Reading the interface of a minibinder against an S4 domain protein

The starting design is a 94-residue minibinder of four helices, set against an RNA-binding S4 domain-containing protein from Bacteroidota. All structures and outcomes here are computed predictions, untested by experiment.

Target sequence: MSEDKSIRIDKYLWSVRIYKTRSIASEECRKGRILIGNVQVKPSRTITQNEIITVRKPPVNFTYRIIEPIENRVSAKLVQQFIENITPEEEKLKLDFRHTSGTFYREKGTGRPTKKERRLIDRLKDGKDTG

Starting binder: GGDEDDVDEETREEMRELRREYREFMREVRRELRRLLRRGELTLEQFRAALQFARYLRNEVLDDLAPSPAAMAGLTPAYMLRVVRRAVRYLRSQ

This is the structural model for those sequences.
Amino acid sequence: MSEDKSIRIDKYLWSVRIYKTRSIASEECRKGRILIGNVQVKPSRTITQNEIITVRKPPVNFTYRIIEPIENRVSAKLVQQFIENITPEEEKLKLDFRHTSGTFYREKGTGRPTKKERRLIDRLKDGKDTG
Amino acid sequence: GGDEDDVDEETREEMRELRREYREFMREVRRELRRLLRRGELTLEQFRAALQFARYLRNEVLDDLAPSPAAMAGLTPAYMLRVVRRAVRYLRSQ
């Protein structure tokens, strides 16, 4: 005899406050951003205790363990009773400059300022640094 | 509203606080980068790169599709500031 209650992953993700609404959770599943066992899942996929969920938010893949399936949205202070963040530390290292913003940095330094940057430089030289 | 298709009041307050925290984060980043630029300790290109990187980090956390702060424990504004400072040290070593 198995528990007859079926809790969908889209409702669970909303319940544990990973997403702000269930509609967002469902759409992220349809976009292939949610995986269990390295397999993209439909919003209707039912979940059980101790399953491992991956939430893809490039460049980081967040990894969670289901502590307890729930289908009602809980207060933020209670979330950790129902889901555990087990994202490996190496995933957080993908937020490193060399991995993420290297595409914004041109190795060959032309150095030519834009008008906005010119104004900033002029303000800094005058000692009027206001953000 | 209070149903699963509406953003609840607790979530709205969390996002307002998170936006406030990341405004403070950006102020601190800009202040540090401007000081280094004024002292000649960063080139303009390094300043641009570090500033764009900080904006990228902020935008990733504030994205409407990002996991909530409770689900992203450990990726705090303080953590992100340290990530930016590490980026600055790397840039300066070039």

The binder's acidic opening stretch, including Glu4, Asp8, Glu10 and Glu14, pairs with target Arg17, Arg22 and Arg73. Its second and fourth helices meet the target loop carrying Leu95 and Phe97, while its third lies against target Ile18 and Phe62. Each variant mutates the parent sequence, meaning the best binder so far.

Binder Phe53 rests against target Leu95, Asp96 and Phe97. In what direction, if any, would Phe53His move binding? Upward, by prediction, and the mutation is kept. Histidine still touches Phe97 and hydrogen-bonds to target Ser101 and the backbone of Leu95 and Phe97. In this sequence, a ring that can also satisfy the loop's polar groups seems useful.

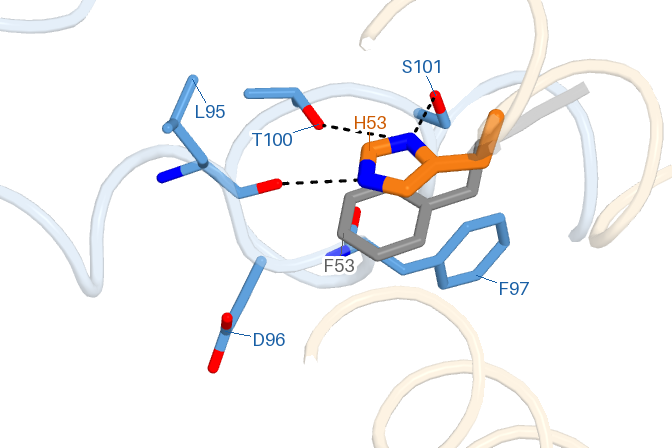
Phe53His beside target Leu95, Phe97 and Ser101, with the old side chain gray, the new one orange and target residues blue. Dashes in these pictures mark polar contacts in a single prediction; a bond that most other predictions lack is treated as absent in the text.

Binder Pro69, in the third helix, has no stable contact. Would Pro69Gln hurt how the binder sticks? No, it is actually predicted to help, and it joins the parent sequence. Glutamine lies against target Ile18 and hydrogen-bonds to Lys57 and Tyr64, bonds that proline's side chain cannot make. The pose also shifts, so the gain may not be entirely local.

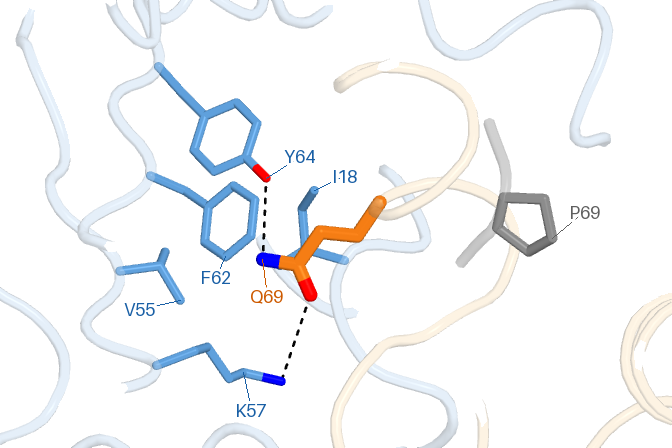
Pro69Gln near target Ile18, Lys57 and Tyr64, with the old binder overlaid on the new pose.

Binder Glu4 touches target Trp14 and forms salt bridges with Lys11 and Arg22, while binder Gln69 holds the bonds just described. Does Glu4Asp with Gln69Ile make a better binder? No, a worse one is predicted, and both are dropped. Asp4 keeps target Arg22 but loses Lys11. Ile69 touches target Ile18 and Phe62 but gives up both hydrogen bonds. Their loss is a plausible cause, though the pair does not separate the two mutations.

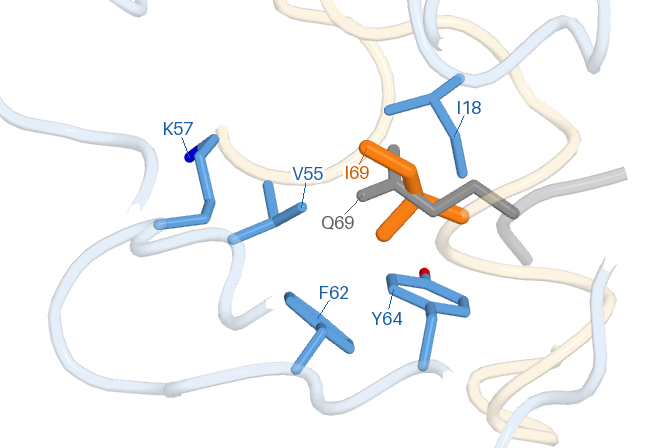
Gln69Ile among target Ile18, Lys57, Phe62 and Tyr64.

Binder Tyr56, in the second helix, leans on target Thr100. If the parent sequence acquired Tyr56Phe, which way would binding move? Probably nowhere; the prediction stays flat and tyrosine remains. Phenylalanine keeps Thr100 and adds target Pro59 and Leu95, suggesting that neither the hydroxyl nor the extra packing is decisive.

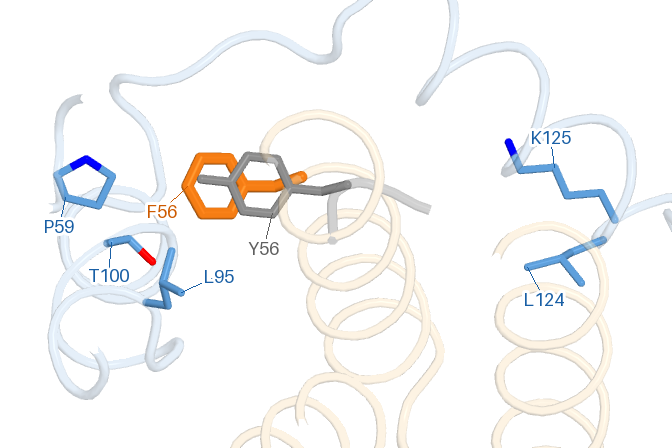
Tyr56Phe with target Pro59, Leu95 and Thr100.

Binder Ser68, in the third helix, sits against target Arg17. Does Ser68Phe make the binder stickier? No, less sticky in the model, so serine stays. The ring reaches target Ala76 and Val79 instead, and binder Asp64 and Gln69 lose their hydrogen bonds to target Lys57. The added bulk may unsettle its neighbours.

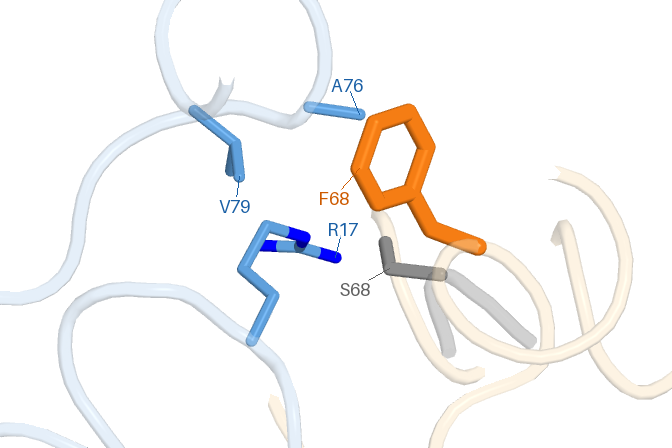
Ser68Phe with target Arg17, Ala76 and Val79.

In the binder's opening loop, Glu4 engages target Lys11, Trp14 and Arg22. In what direction, if any, would Glu4Phe move binding? In neither, by prediction, and the parent sequence stands. Phenylalanine finds no lasting partner, which suggests that the glutamate's contacts are dispensable, convincing as they look.

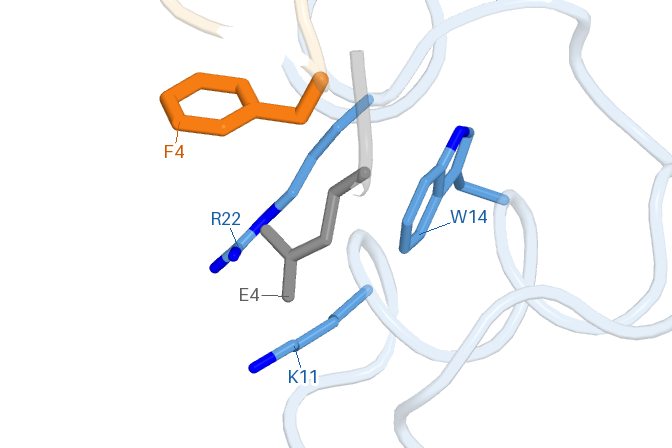
Glu4Phe with target Lys11, Trp14 and Arg22.

Binder Glu10, in the first helix, pairs with target Arg17 and hydrogen-bonds to Ser75 and the Ala76 backbone. Binder Arg86, in the fourth, pairs with target Asp96. Would Glu10Phe with Arg86Pro hurt binding? Yes, it is predicted to hurt greatly, and neither is kept. The binder can no longer be placed reliably, so there are no new contacts to read. Phenylalanine cannot replace the polar bonds and proline tends to break helices; either or both could be responsible.

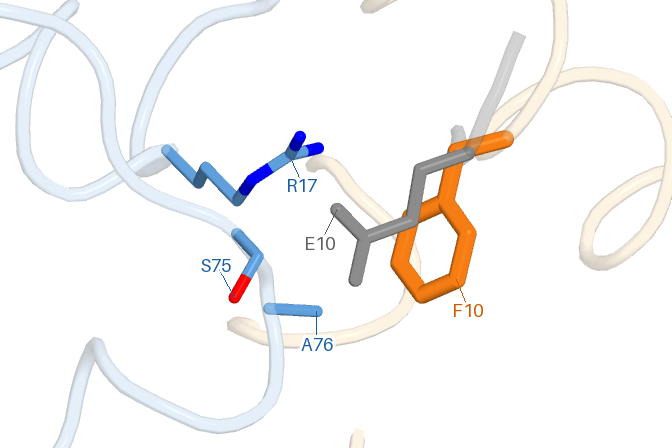
Glu10Phe with target Arg17, Ser75 and Ala76.

In the binder's second helix, Arg48 has no regular partner and Glu60 only grazes target Pro58. Does Arg48Lys with Glu60Tyr make a better binder? Yes, the prediction says so, and both are carried forward. Lys48 forms a salt bridge with target Glu117. Tyr60 hydrogen-bonds to the backbone of target Lys57 and nestles against that residue, Pro59, Val60 and Leu95. A ring probably suits this largely nonpolar patch better than a carboxylate, although the gain belongs to the pair.

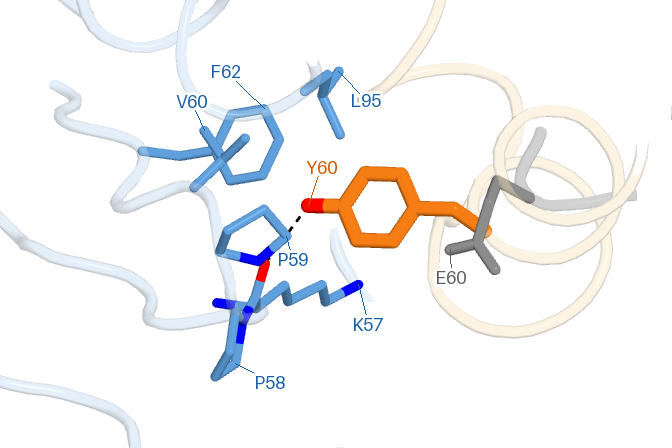
Glu60Tyr among target Lys57, Pro59, Val60 and Leu95.

Binder Tyr79, in the fourth helix, lies against target Lys92. Supposing the parent sequence took on Tyr79Ala, where would binding go? Probably nowhere; it is computed to stay level, and tyrosine is retained. Alanine makes no consistent contact, so the ring appears to contribute little.

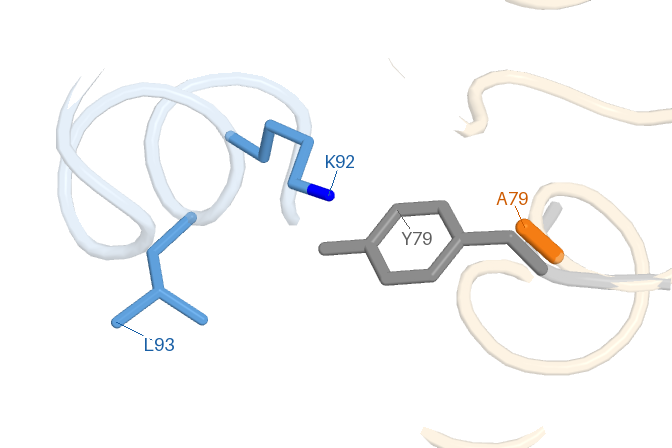
Tyr79Ala near target Lys92 and Leu93.

Binder Arg34, in the first helix, touches target Leu124, pairs with Asp129 and bonds to the Gly131 backbone. Binder His53 holds the target's Phe97 loop. Does Arg34His with His53Phe make the binder stickier? No, about equally sticky by prediction, and neither is adopted. His34 has no settled contact, while Phe53 trades the hydrogen bonds for packing against target Asp96, Phe97 and Phe104. The contacts do not explain why undoing an earlier gain costs nothing here; histidine's advantage may depend on the rest of the sequence.

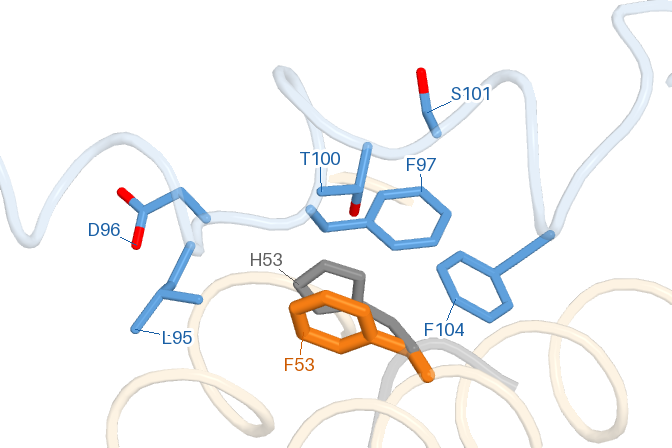
His53Phe beside target Asp96, Phe97, Ser101 and Phe104.

Binder Tyr90, in the fourth helix, rests on target Phe97 and Arg98. Which way, if any, would Tyr90Arg move binding? It stays put in the model, and the mutation is set aside. Arginine hydrogen-bonds to the Phe97 backbone, perhaps offsetting the lost packing.

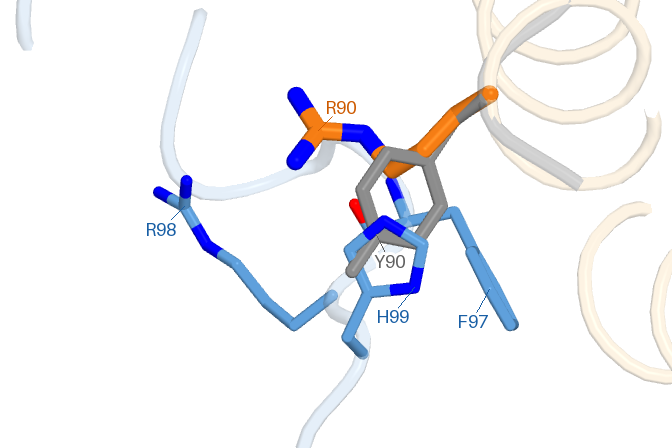
Tyr90Arg with target Phe97, Arg98 and His99.

Binder Glu4 still pairs with target Lys11 and Arg22. Would Glu4Gln hurt how the binder sticks? No, no real effect is expected, and glutamate stays. Glutamine loses the salt bridges but touches target Trp14 and hydrogen-bonds to Arg22. Again, the charge at this position seems optional.

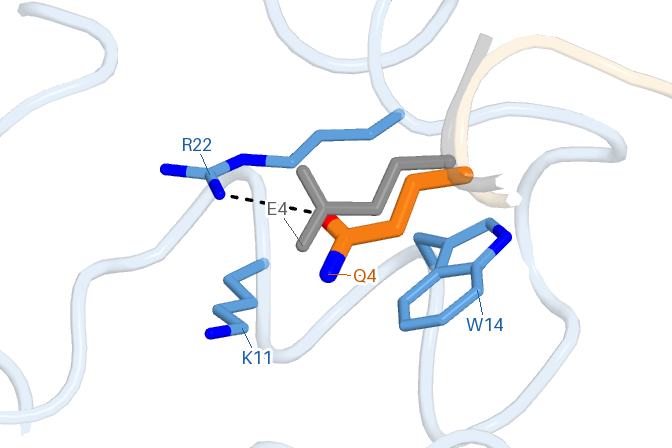
Glu4Gln with target Lys11, Trp14 and Arg22.

Binder Asp64, ending the second helix, hydrogen-bonds through its backbone to target Lys57. Does Asp64Asn make a better binder? No, it is predicted to be no different, and is not kept. Asparagine makes the same bond, presumably because a backbone contact asks little of the side chain.

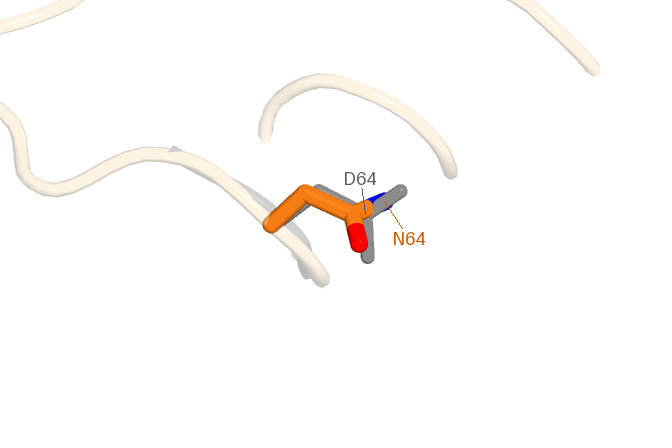
Asp64Asn, with no target residue close enough to be drawn.

Binder Asp5, in the opening loop, hydrogen-bonds to target Ser23. Were the parent sequence to acquire Asp5Glu, which way would binding move? Most likely nowhere, according to the model, so aspartate remains. Glutamate loses the bond, and binder Glu4 lets go of target Lys11 and Trp14. This end of the loop apparently bears little load.

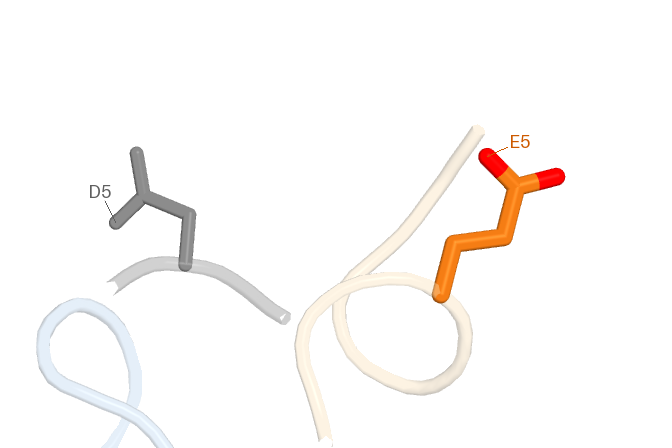
Asp5Glu, with the old binder overlaid on the new pose and no target residue near enough to draw.

Binder Lys48 pairs with target Glu117. Does Lys48Ala make the binder stickier? No, predicted stickiness is about equal, and lysine stays. Alanine gives up the salt bridge and touches target Ile121. Since the lysine can go without evident cost, Tyr60 is the likelier source of their earlier joint gain.

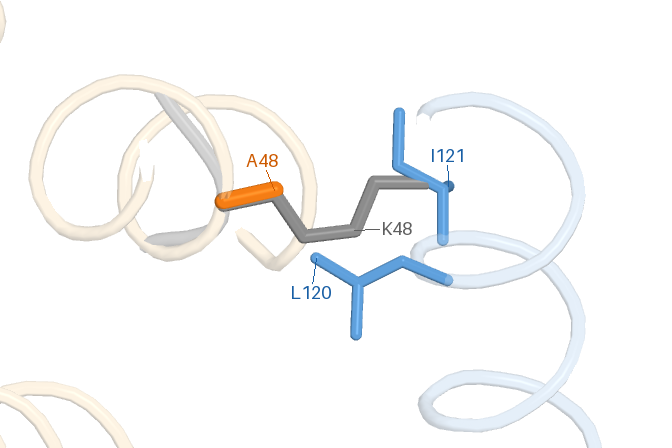
Lys48Ala near target Leu120 and Ile121, with the old binder overlaid on the new pose.

Binder Val7, in the opening loop, just brushes target Lys20 and Thr21. In what direction, if any, would Val7Leu move binding? In none that the prediction detects, and valine is retained. Leucine settles against Lys20 while binder Glu4 loses several contacts, which fits a loop that can rearrange with little consequence.

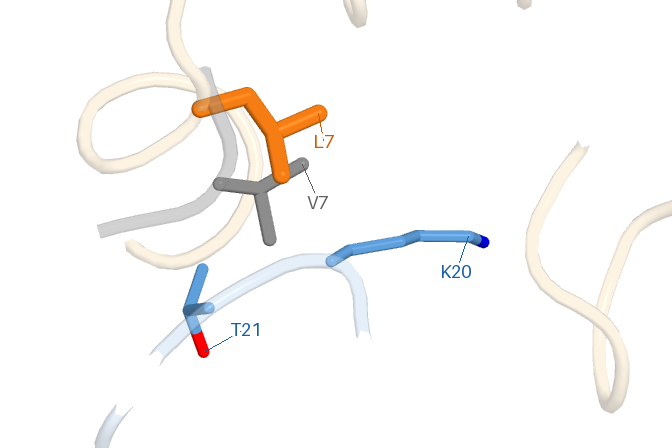
Val7Leu beside target Lys20 and Thr21.

The best design overall carries Phe53His, Pro69Gln, Arg48Lys and Glu60Tyr. It is predicted to bind far better than the start, with a confidently modelled interface.

Final binder: GGDEDDVDEETREEMRELRREYREFMREVRRELRRLLRRGELTLEQFKAALQHARYLRNYVLDDLAPSQAAMAGLTPAYMLRVVRRAVRYLRSQ

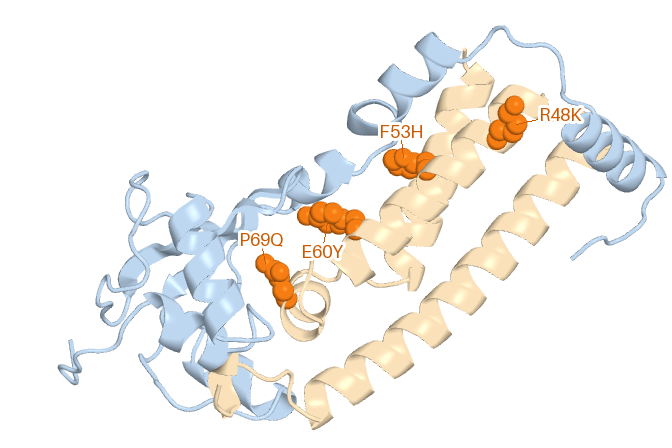
The whole final complex, with the target pale blue, the binder pale orange and side chains that differ from the start as orange spheres.

What, then, does this target want? The predictions favor side chains that pack and hydrogen-bond at once. On the binder, these are glutamine at 69, facing target Ile18, Lys57 and Tyr64; probably tyrosine at 60, against target Lys57, Pro59 and Leu95; and histidine at 53, along the target's Phe97 loop, though that advantage disappears in a comparison that also changes position 34. The best design also keeps acidic residues facing target Arg17 and Arg73 and nonpolar ones around target Leu95 and Phe97, most of them untested individually.

Binder positions 4, 5, 7, 48, 56, 64, 79 and 90 tolerate the single mutations tried but gain nothing from them. The predictions disfavor a bulky ring at 68 and, on the evidence of paired mutations only, caution against nonpolar replacements at 10 and 69 and a proline within the fourth helix.